# Editing a minibinder against the sulfurtransferase subunit TusB

An arginine projects from a helix at this site on TusB, a long, positively charged side chain among mostly uncharged neighbours. The target was the sulfurtransferase complex subunit TusB from Glaciecola sp., and the binder was a 70-residue minibinder. All structures and binding outcomes here came from computation, and none was measured.

Target sequence: MALTILVTSSPTVLSSDQLITQITELQQQHQIVQIFFLAEGLMHTLDHSLITYLSHLNIASQTQQPIEIGYCPSSAARHIPNYHSDIVNDYGLTQFYALIHHSQQLEQM

Starting binder sequence: NEEEEEEKERRILKLILDLLIKFMAKNPEFAKFVEEKLKKFKGDEDAEEVLEEIFEFAKKKKIKFEFPNN

In silico complex, binder last:
Amino acid sequence: MALTILVTSSPTVLSSDQLITQITELQQQHQIVQIFFLAEGLMHTLDHSLITYLSHLNIASQTQQPIEIGYCPSSAARHIPNYHSDIVNDYGLTQFYALIHHSQQLEQM
Amino acid sequence: NEEEEEEKERRILKLILDLLIKFMAKNPEFAKFVEEKLKKFKGDEDAEEVLEEIFEFAKKKKIKFEFPNN
Repeated sequence: MALTILVTSSPTVLSSDQLITQITELQQQHQIVQIFFLAEGLMHTLDHSLITYLSHLNIASQTQQPIEIGYCPSSAARHIPNYHSDIVNDYGLTQFYALIHHSQQLEQM
Repeated sequence: NEEEEEEKERRILKLILDLLIKFMAKNPEFAKFVEEKLKKFKGDEDAEEVLEEIFEFAKKKKIKFEFPNN
């Protein structure tokens, strides 16, 4: 079952280690299409352990479809000045919308 | 052109919200909240800010987003 993961909770509400655990558990039950960071959820991508986990997620994938890992640049500008990442792509709301159409569920964390 | 990018984001927001209303079959309170935000979404509000507010409401109310059938 195809799943979009939307991360909106800050690390003070949901630790990055807990986020890793939850994504791992969801991957056992779903085909994850995208992981999209919005609002305070973007702060997780400043965590080195999370970024390392995300980088391995795309490399180690045995599926035909990579998991798209994105964020909203306009949201980032409101929460983390001068945000940049080599792992989390600046896909914006256009890509978020496009990939929701390929999902049967959206899980917000 | 910044003005064109903002209009594109507003159109995308409207499409996302219409989709979310369609997929949240079991919570009329959420549907009403989104419809009220769409009615008030005029002019100066940033699209991403509106989306953040809607997902914050969804998180508080523990809204689930899934297809109504398979």

In the starting model, the binder's first helix lay along a target helix bearing Leu93, Phe96, Tyr97, Ile100 and His101. Its third helix ran from the target's Arg78 across to Gln108, and its C-terminal loop paired with the target strand around Leu106. Each variant was made from, and compared with, the working design, meaning the best one up to that point.

## Variant 1: E66I and N70Q

The predicted effect of E66I and N70Q on binding, judged against the starting design, was an improvement. Both sat in the binder's C-terminal loop. Ile66 rested against the target's Gln105, as Glu66 had. Asn70 had made no lasting contact, while the longer Gln70 just grazed the target's His101 and Gln104.

Isoleucine favors an extended backbone and may have suited a segment lying beside a target strand, but the edits came together, so neither could be credited alone. Both were carried forward.

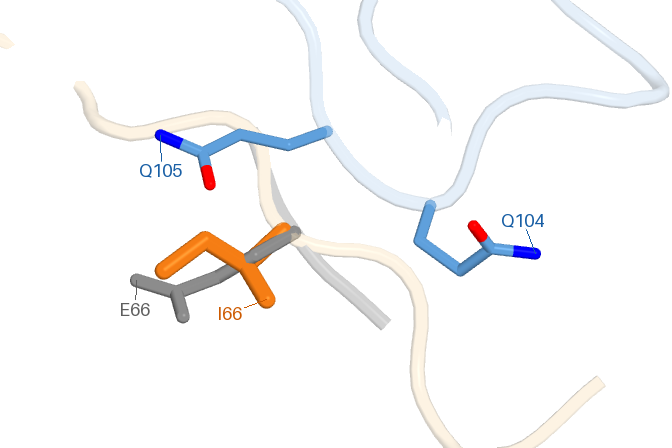
E66I beside the target's Gln104 and Gln105, with the old side chain in gray, the new one in orange and target residues in blue. Dashes in these pictures mark polar contacts in a single prediction; the discussion ignores those that don't recur across predictions.

## Variant 2: L19F

According to the structural model, L19F increased binding to the target. In the binder's first helix, Leu19 had touched the target's Tyr97, Ile100 and His101. Phe19 kept to Ile100 and His101. A flat ring could plausibly cover those side chains well, but it gained no new partner, so the contacts gave no clear reason for the gain. Phe19 joined the working design.

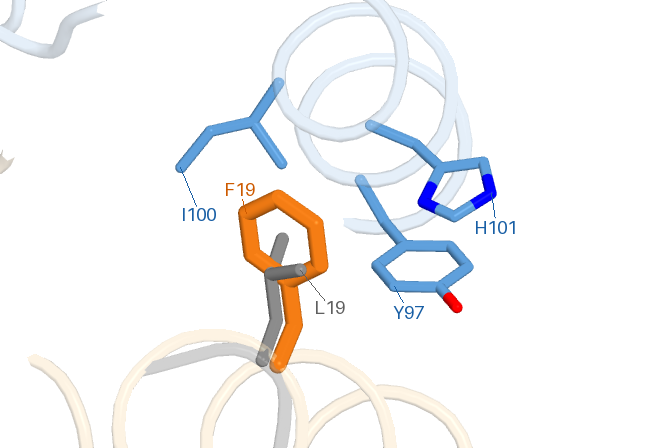
L19F with the target's Tyr97, Ile100 and His101.

## Variant 3: F65L

Carrying F65L, the binder was predicted to bind like the working design. Phe65, in the C-terminal loop, had lain against the target's Leu106 and hydrogen-bonded to it backbone to backbone. Leu65 did both too, which suggested that an aromatic ring was not essential here.

Elsewhere, the binder's Glu48 gained contacts with the target's Leu38 and Ala39, while its Glu52 let go of Leu38 and Ser75. The working design kept Phe65.

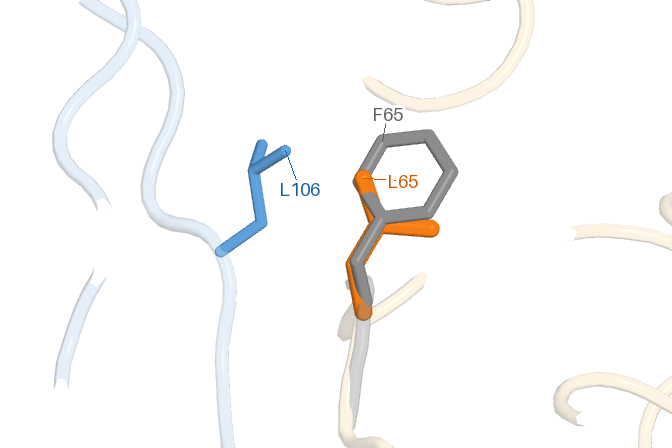
F65L next to the target's Leu106.

## Variant 4: F65S

Judged against the working design, the computed effect of F65S was a reduction in binding. Ser65 lost both the side-chain contact and the backbone bond with the target's Leu106, and hydrogen-bonded to Glu107 instead. The strand pairing slipped, with the binder's Ile66 now bonding to Leu106 and its Lys64 to Gln108. The salt bridge from the binder's Glu48 to the target's Arg78 also disappeared.

Since leucine had been tolerated and serine was not, a sizeable nonpolar side chain probably held the loop in register. The edit was dropped.

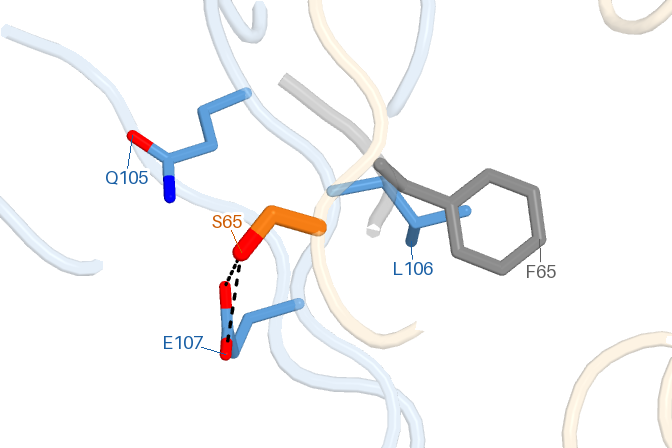
F65S with the target's Gln105, Leu106 and Glu107, the old binder laid onto the new pose.

## Variant 5: A58D

In the model, A58D sharply decreased binding to the target. Ala58, in the binder's third helix, had only brushed the target's Gln108. Asp58 formed a hydrogen bond to it, but the binder's neighbouring Lys59 lost its bond to the target's Ser9.

A larger, charged group may have crowded this spot, and aspartate also suits a helix less well than alanine. Ala58 stayed.

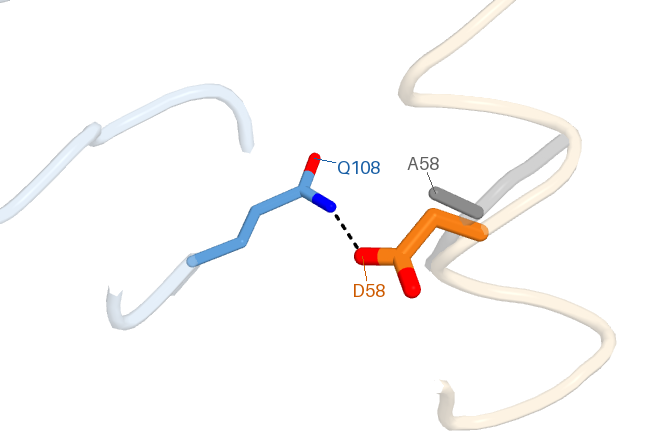
A58D beside the target's Gln108.

## Variant 6: D18R

With D18R, the binder was expected to bind better than the working design. Neither aspartate nor arginine at this first-helix position held a contact with the target, so the interface did not explain the result. Arginine's greater preference for helices, or the change in overall charge, might have contributed. Arg18 was carried forward.

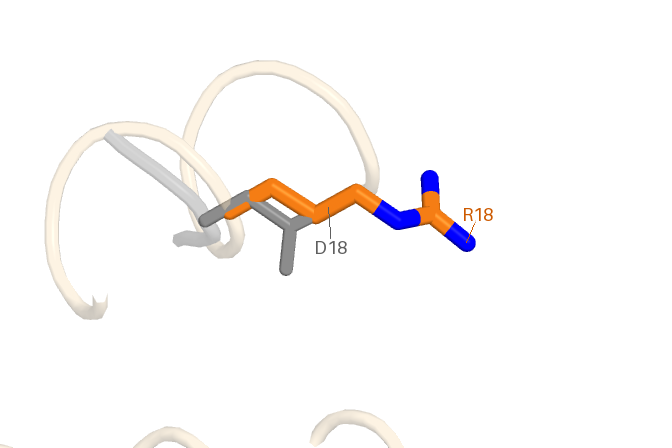
D18R, with no target residue close enough to be drawn.

## Variant 7: F55M

The modelled effect of F55M, relative to the working design, was weaker binding. From the third helix, Phe55 had nestled among the target's Leu6, Phe96, Leu106 and Gln108. Met55 retained Leu6 and Gln108, including the backbone hydrogen bond to the latter, but no longer reached Phe96 or Leu106.

Methionine is nonpolar but slender and flexible, and it apparently could not span a patch that the broad ring had covered. A new contact between the binder's Ile16 and the target's Leu93 did not make up for this, and Phe55 was retained.

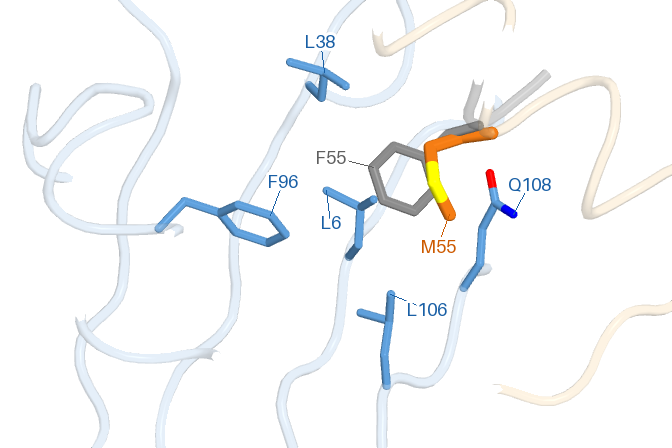
F55M among the target's Leu6, Leu38, Phe96, Leu106 and Gln108.

## Variant 8: E6R and E45D

According to the model, E6R and E45D together increased binding. In the first helix, Glu6 had stayed clear of the target, and Arg6 came only into glancing contact with the target's Ser74. Position 45, in the loop before the third helix, had no persistent contact with either side chain.

So small a change in contacts hardly accounted for the gain, and the two edits were not separated. Both entered the working design.

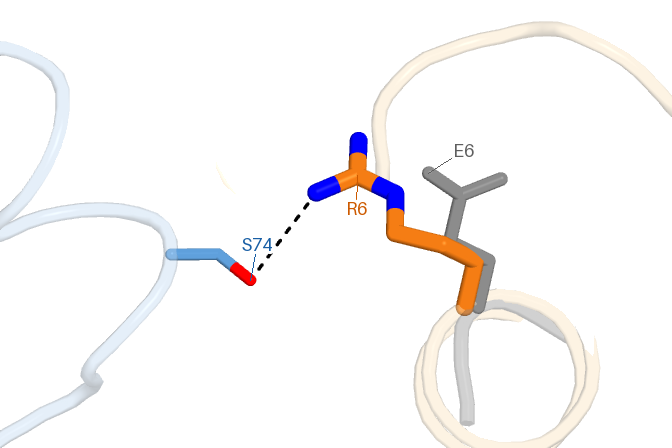
E6R near the target's Ser74.

## Variant 9: A58Q and K59R

Carrying A58Q and K59R, the binder was predicted to bind far worse than the working design. Gln58 skimmed the target's Gln108, much as alanine had. Lys59 had hydrogen-bonded to Thr8 and Ser9 in a target loop, whereas Arg59 held only Thr8.

Along the same binder helix, Phe55 lost the target's Phe96, and Glu52 lost Leu38 and Ser75, with Glu48 taking over Ser75. The bulkier pair may have nudged the helix out of place, though neither edit could be blamed individually. Both were discarded.

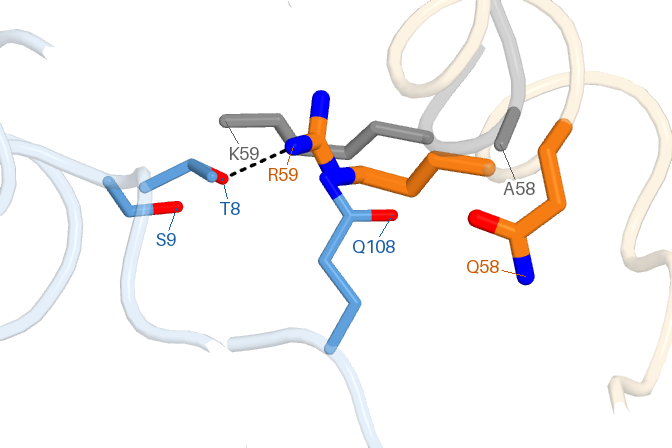
K59R and A58Q with the target's Thr8, Ser9 and Gln108.

## Variant 10: F55M

Made on the working design that now included Arg6 and Asp45, F55M had the predicted effect of reducing binding. Met55 again kept the target's Leu6 and Gln108 while losing Phe96 and Leu106.

The secondary changes partly differed this time: the binder's Glu52 gained a salt bridge to the target's Arg78, and its Glu9 lost a hydrogen bond to Ser74. The recurring loss at position 55 pointed to the ring's nonpolar contacts as the likely cause. The edit was not kept.

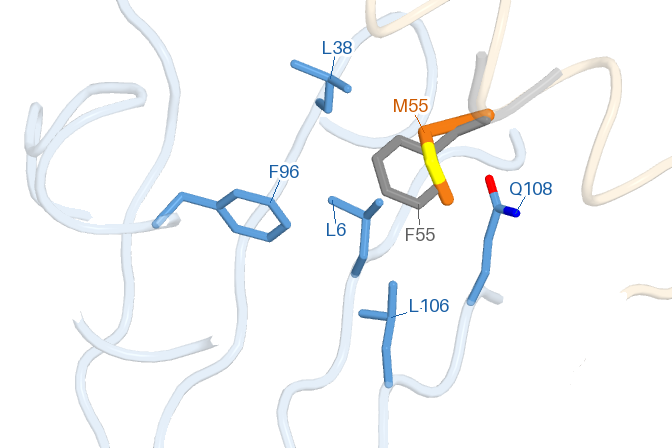
F55M with the target's Leu6, Leu38, Phe96, Leu106 and Gln108.

## Variant 11: L15Y and F67Y

The structural model indicated that L15Y and F67Y decreased binding. Tyr15, in the first helix, leaned on the target's Tyr97 as leucine had. In the C-terminal loop, Phe67 had touched the target's Ile100, Gln104, Gln105 and Leu106. Tyr67 kept only Gln104, backbone bond included, and the binder's Gln70 lost its hydrogen bond to the backbone of the target's Ser103.

The added hydroxyl may have fitted poorly between Ile100 and Leu106, but a contribution from Tyr15 could not be excluded. Neither edit was adopted.

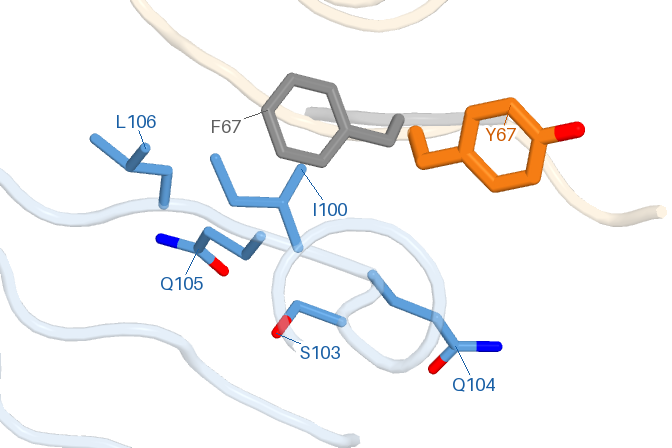
F67Y with the target's Ile100, Ser103, Gln104, Gln105 and Leu106.

## Variant 12: E48K

With E48K, the binder was computed to bind much worse than the working design. Glu48, in the third helix, had sat against the target's Ser74, Ser75 and Arg78 and formed a salt bridge with the arginine. Lys48 touched only Cys72 and Ser74.

Reversing the charge removed an attraction and probably introduced repulsion from Arg78. The binder's Glu52 picked up a salt bridge to that arginine without rescuing the variant, so Glu48 remained.

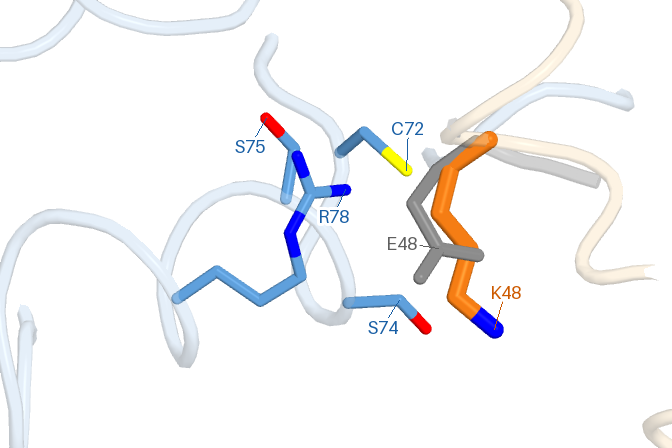
E48K with the target's Cys72, Ser74, Ser75 and Arg78.

## Variant 13: I16M and A58Q

The predicted effect of I16M and A58Q, set against the working design, was a large reduction in binding. Met16, in the first helix, met the target's Phe96 and Tyr97 just as isoleucine had. Gln58 lightly touched Leu106 as well as Gln108. The binder's Glu49 lost contact with the target's Arg78, and its Glu52 lost the bond to Ser75.

Every variant that enlarged Ala58 had fared much worse, which suggested limited room there, although A58Q was never tried alone. Both edits were set aside.

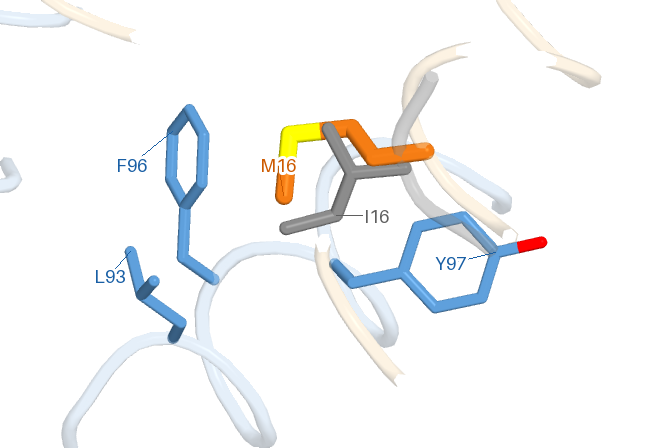
I16M with the target's Leu93, Phe96 and Tyr97.

## Variant 14: F55M and F65Y

According to the model, F55M and F65Y greatly decreased binding. Met55 once more fell short of the target's Phe96 and Leu106, while Tyr65 preserved phenylalanine's side-chain and backbone contacts with Leu106. The salt bridge from the binder's Glu49 to the target's Arg78 gave way to one from Glu52.

The drop exceeded that of F55M alone, so Tyr65 seemed to add a cost in this combination, though its own contacts did not show why. The working design was unchanged.

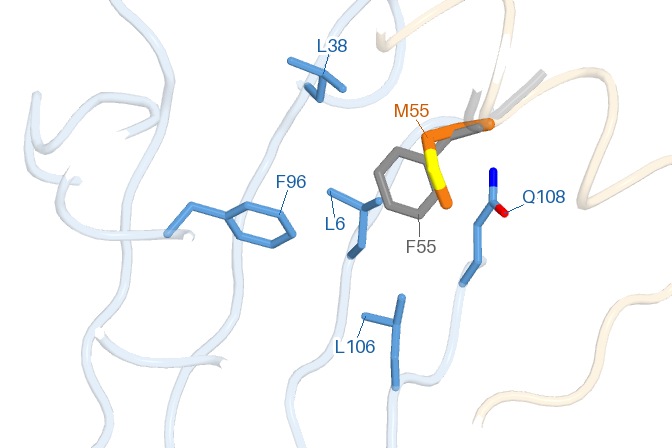
F55M amid the target's Leu6, Leu38, Phe96, Leu106 and Gln108.

## Variant 15: L15F and E52Q

Carrying L15F and E52Q, the binder was expected to bind worse than the working design. Phe15 maintained the contact with the target's Tyr97. Glu52, in the third helix, had touched the target's Leu38 and Ala39 and hydrogen-bonded to Ser75, but Gln52 retained only Ala39. The binder's Phe55 also came away from the target's Phe96.

A neutral amide may have been a poorer partner for Ser75 than a carboxylate. However, both variants with a ring at position 15 had lost ground, so the cause remained open. Neither edit was kept.

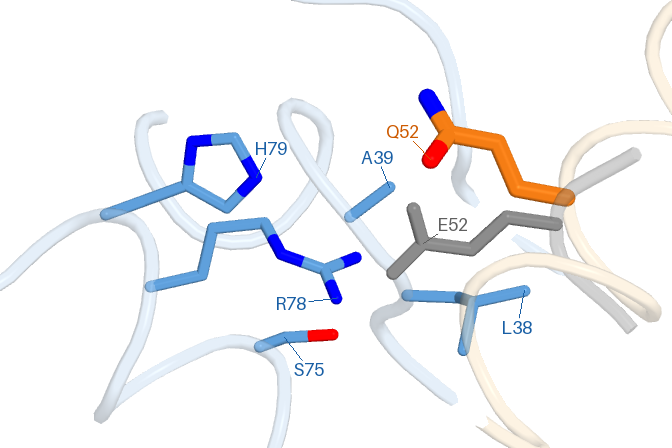
E52Q with the target's Leu38, Ala39, Ser75, Arg78 and His79.

## Variant 16: F19L

Judged against the working design, the predicted effect of F19L was neutral. The restored Leu19 touched the target's Tyr97 and His101, where Phe19 had touched Ile100 and His101. The earlier advantage of phenylalanine did not show in this background, suggesting that either nonpolar side chain could serve. Phe19 stayed.

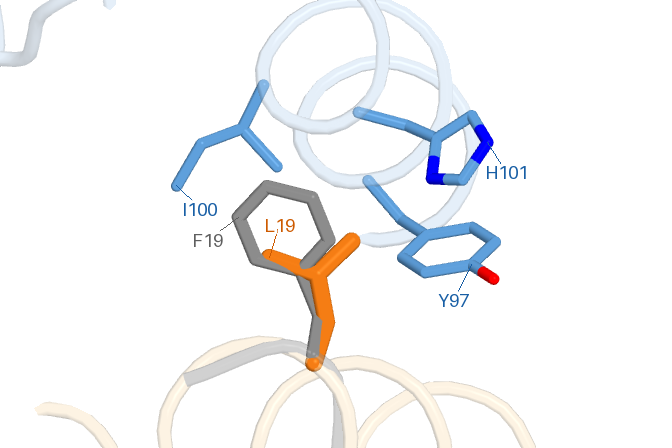
F19L beside the target's Tyr97, Ile100 and His101.

## The final design

The best design overall was variant 8, which carried E6R, D18R, L19F, E45D, E66I and N70Q. It was predicted to bind far better than the starting design, and its interface was modelled with confidence.

Final binder sequence: NEEEEREKERRILKLILRFLIKFMAKNPEFAKFVEEKLKKFKGDDDAEEVLEEIFEFAKKKKIKFIFPNQ

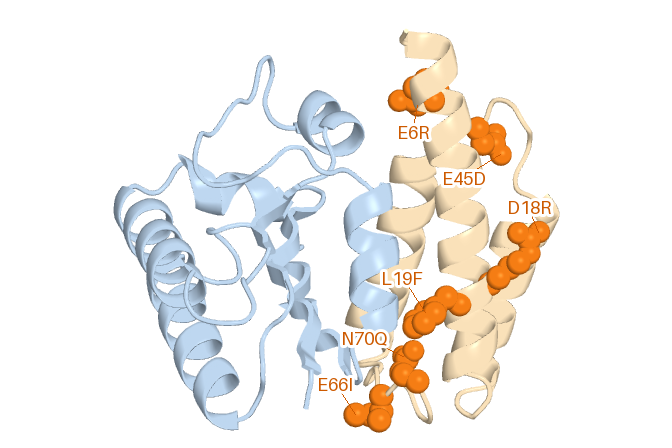
The whole final complex, with the target in pale blue, the binder in pale orange and the side chains that differ from the start as orange spheres.

## What this target wants from a binder

The predictions favored a nonpolar centre, with the binder's Phe55 spanning the target's Leu6, Phe96 and Leu106. Beside it, the binder's Ile12, Leu15, Ile16 and a phenylalanine or leucine at position 19 covered the target helix from Leu93 to His101. The C-terminal loop did best paired with the target's Gln104 and Leu106, with phenylalanine or leucine at binder position 65 and, on less direct evidence, phenylalanine at 67.

Around the target's Arg78, the models favored acidic side chains, most clearly the binder's Glu48, accompanied by Asp46 and Glu49. The binder's Glu52 and Lys59 supplied hydrogen bonds to the target's Ser75 and to Thr8 and Ser9, respectively, though neither was changed alone. The retained edits lay mostly at the margins of the interface or outside it.

The predictions argued against lysine at binder position 48, methionine at 55, serine at 65 and the larger side chains tried in place of Ala58. Rings at 15 and tyrosine at 65 or 67 also warranted caution, although they appeared only alongside other edits.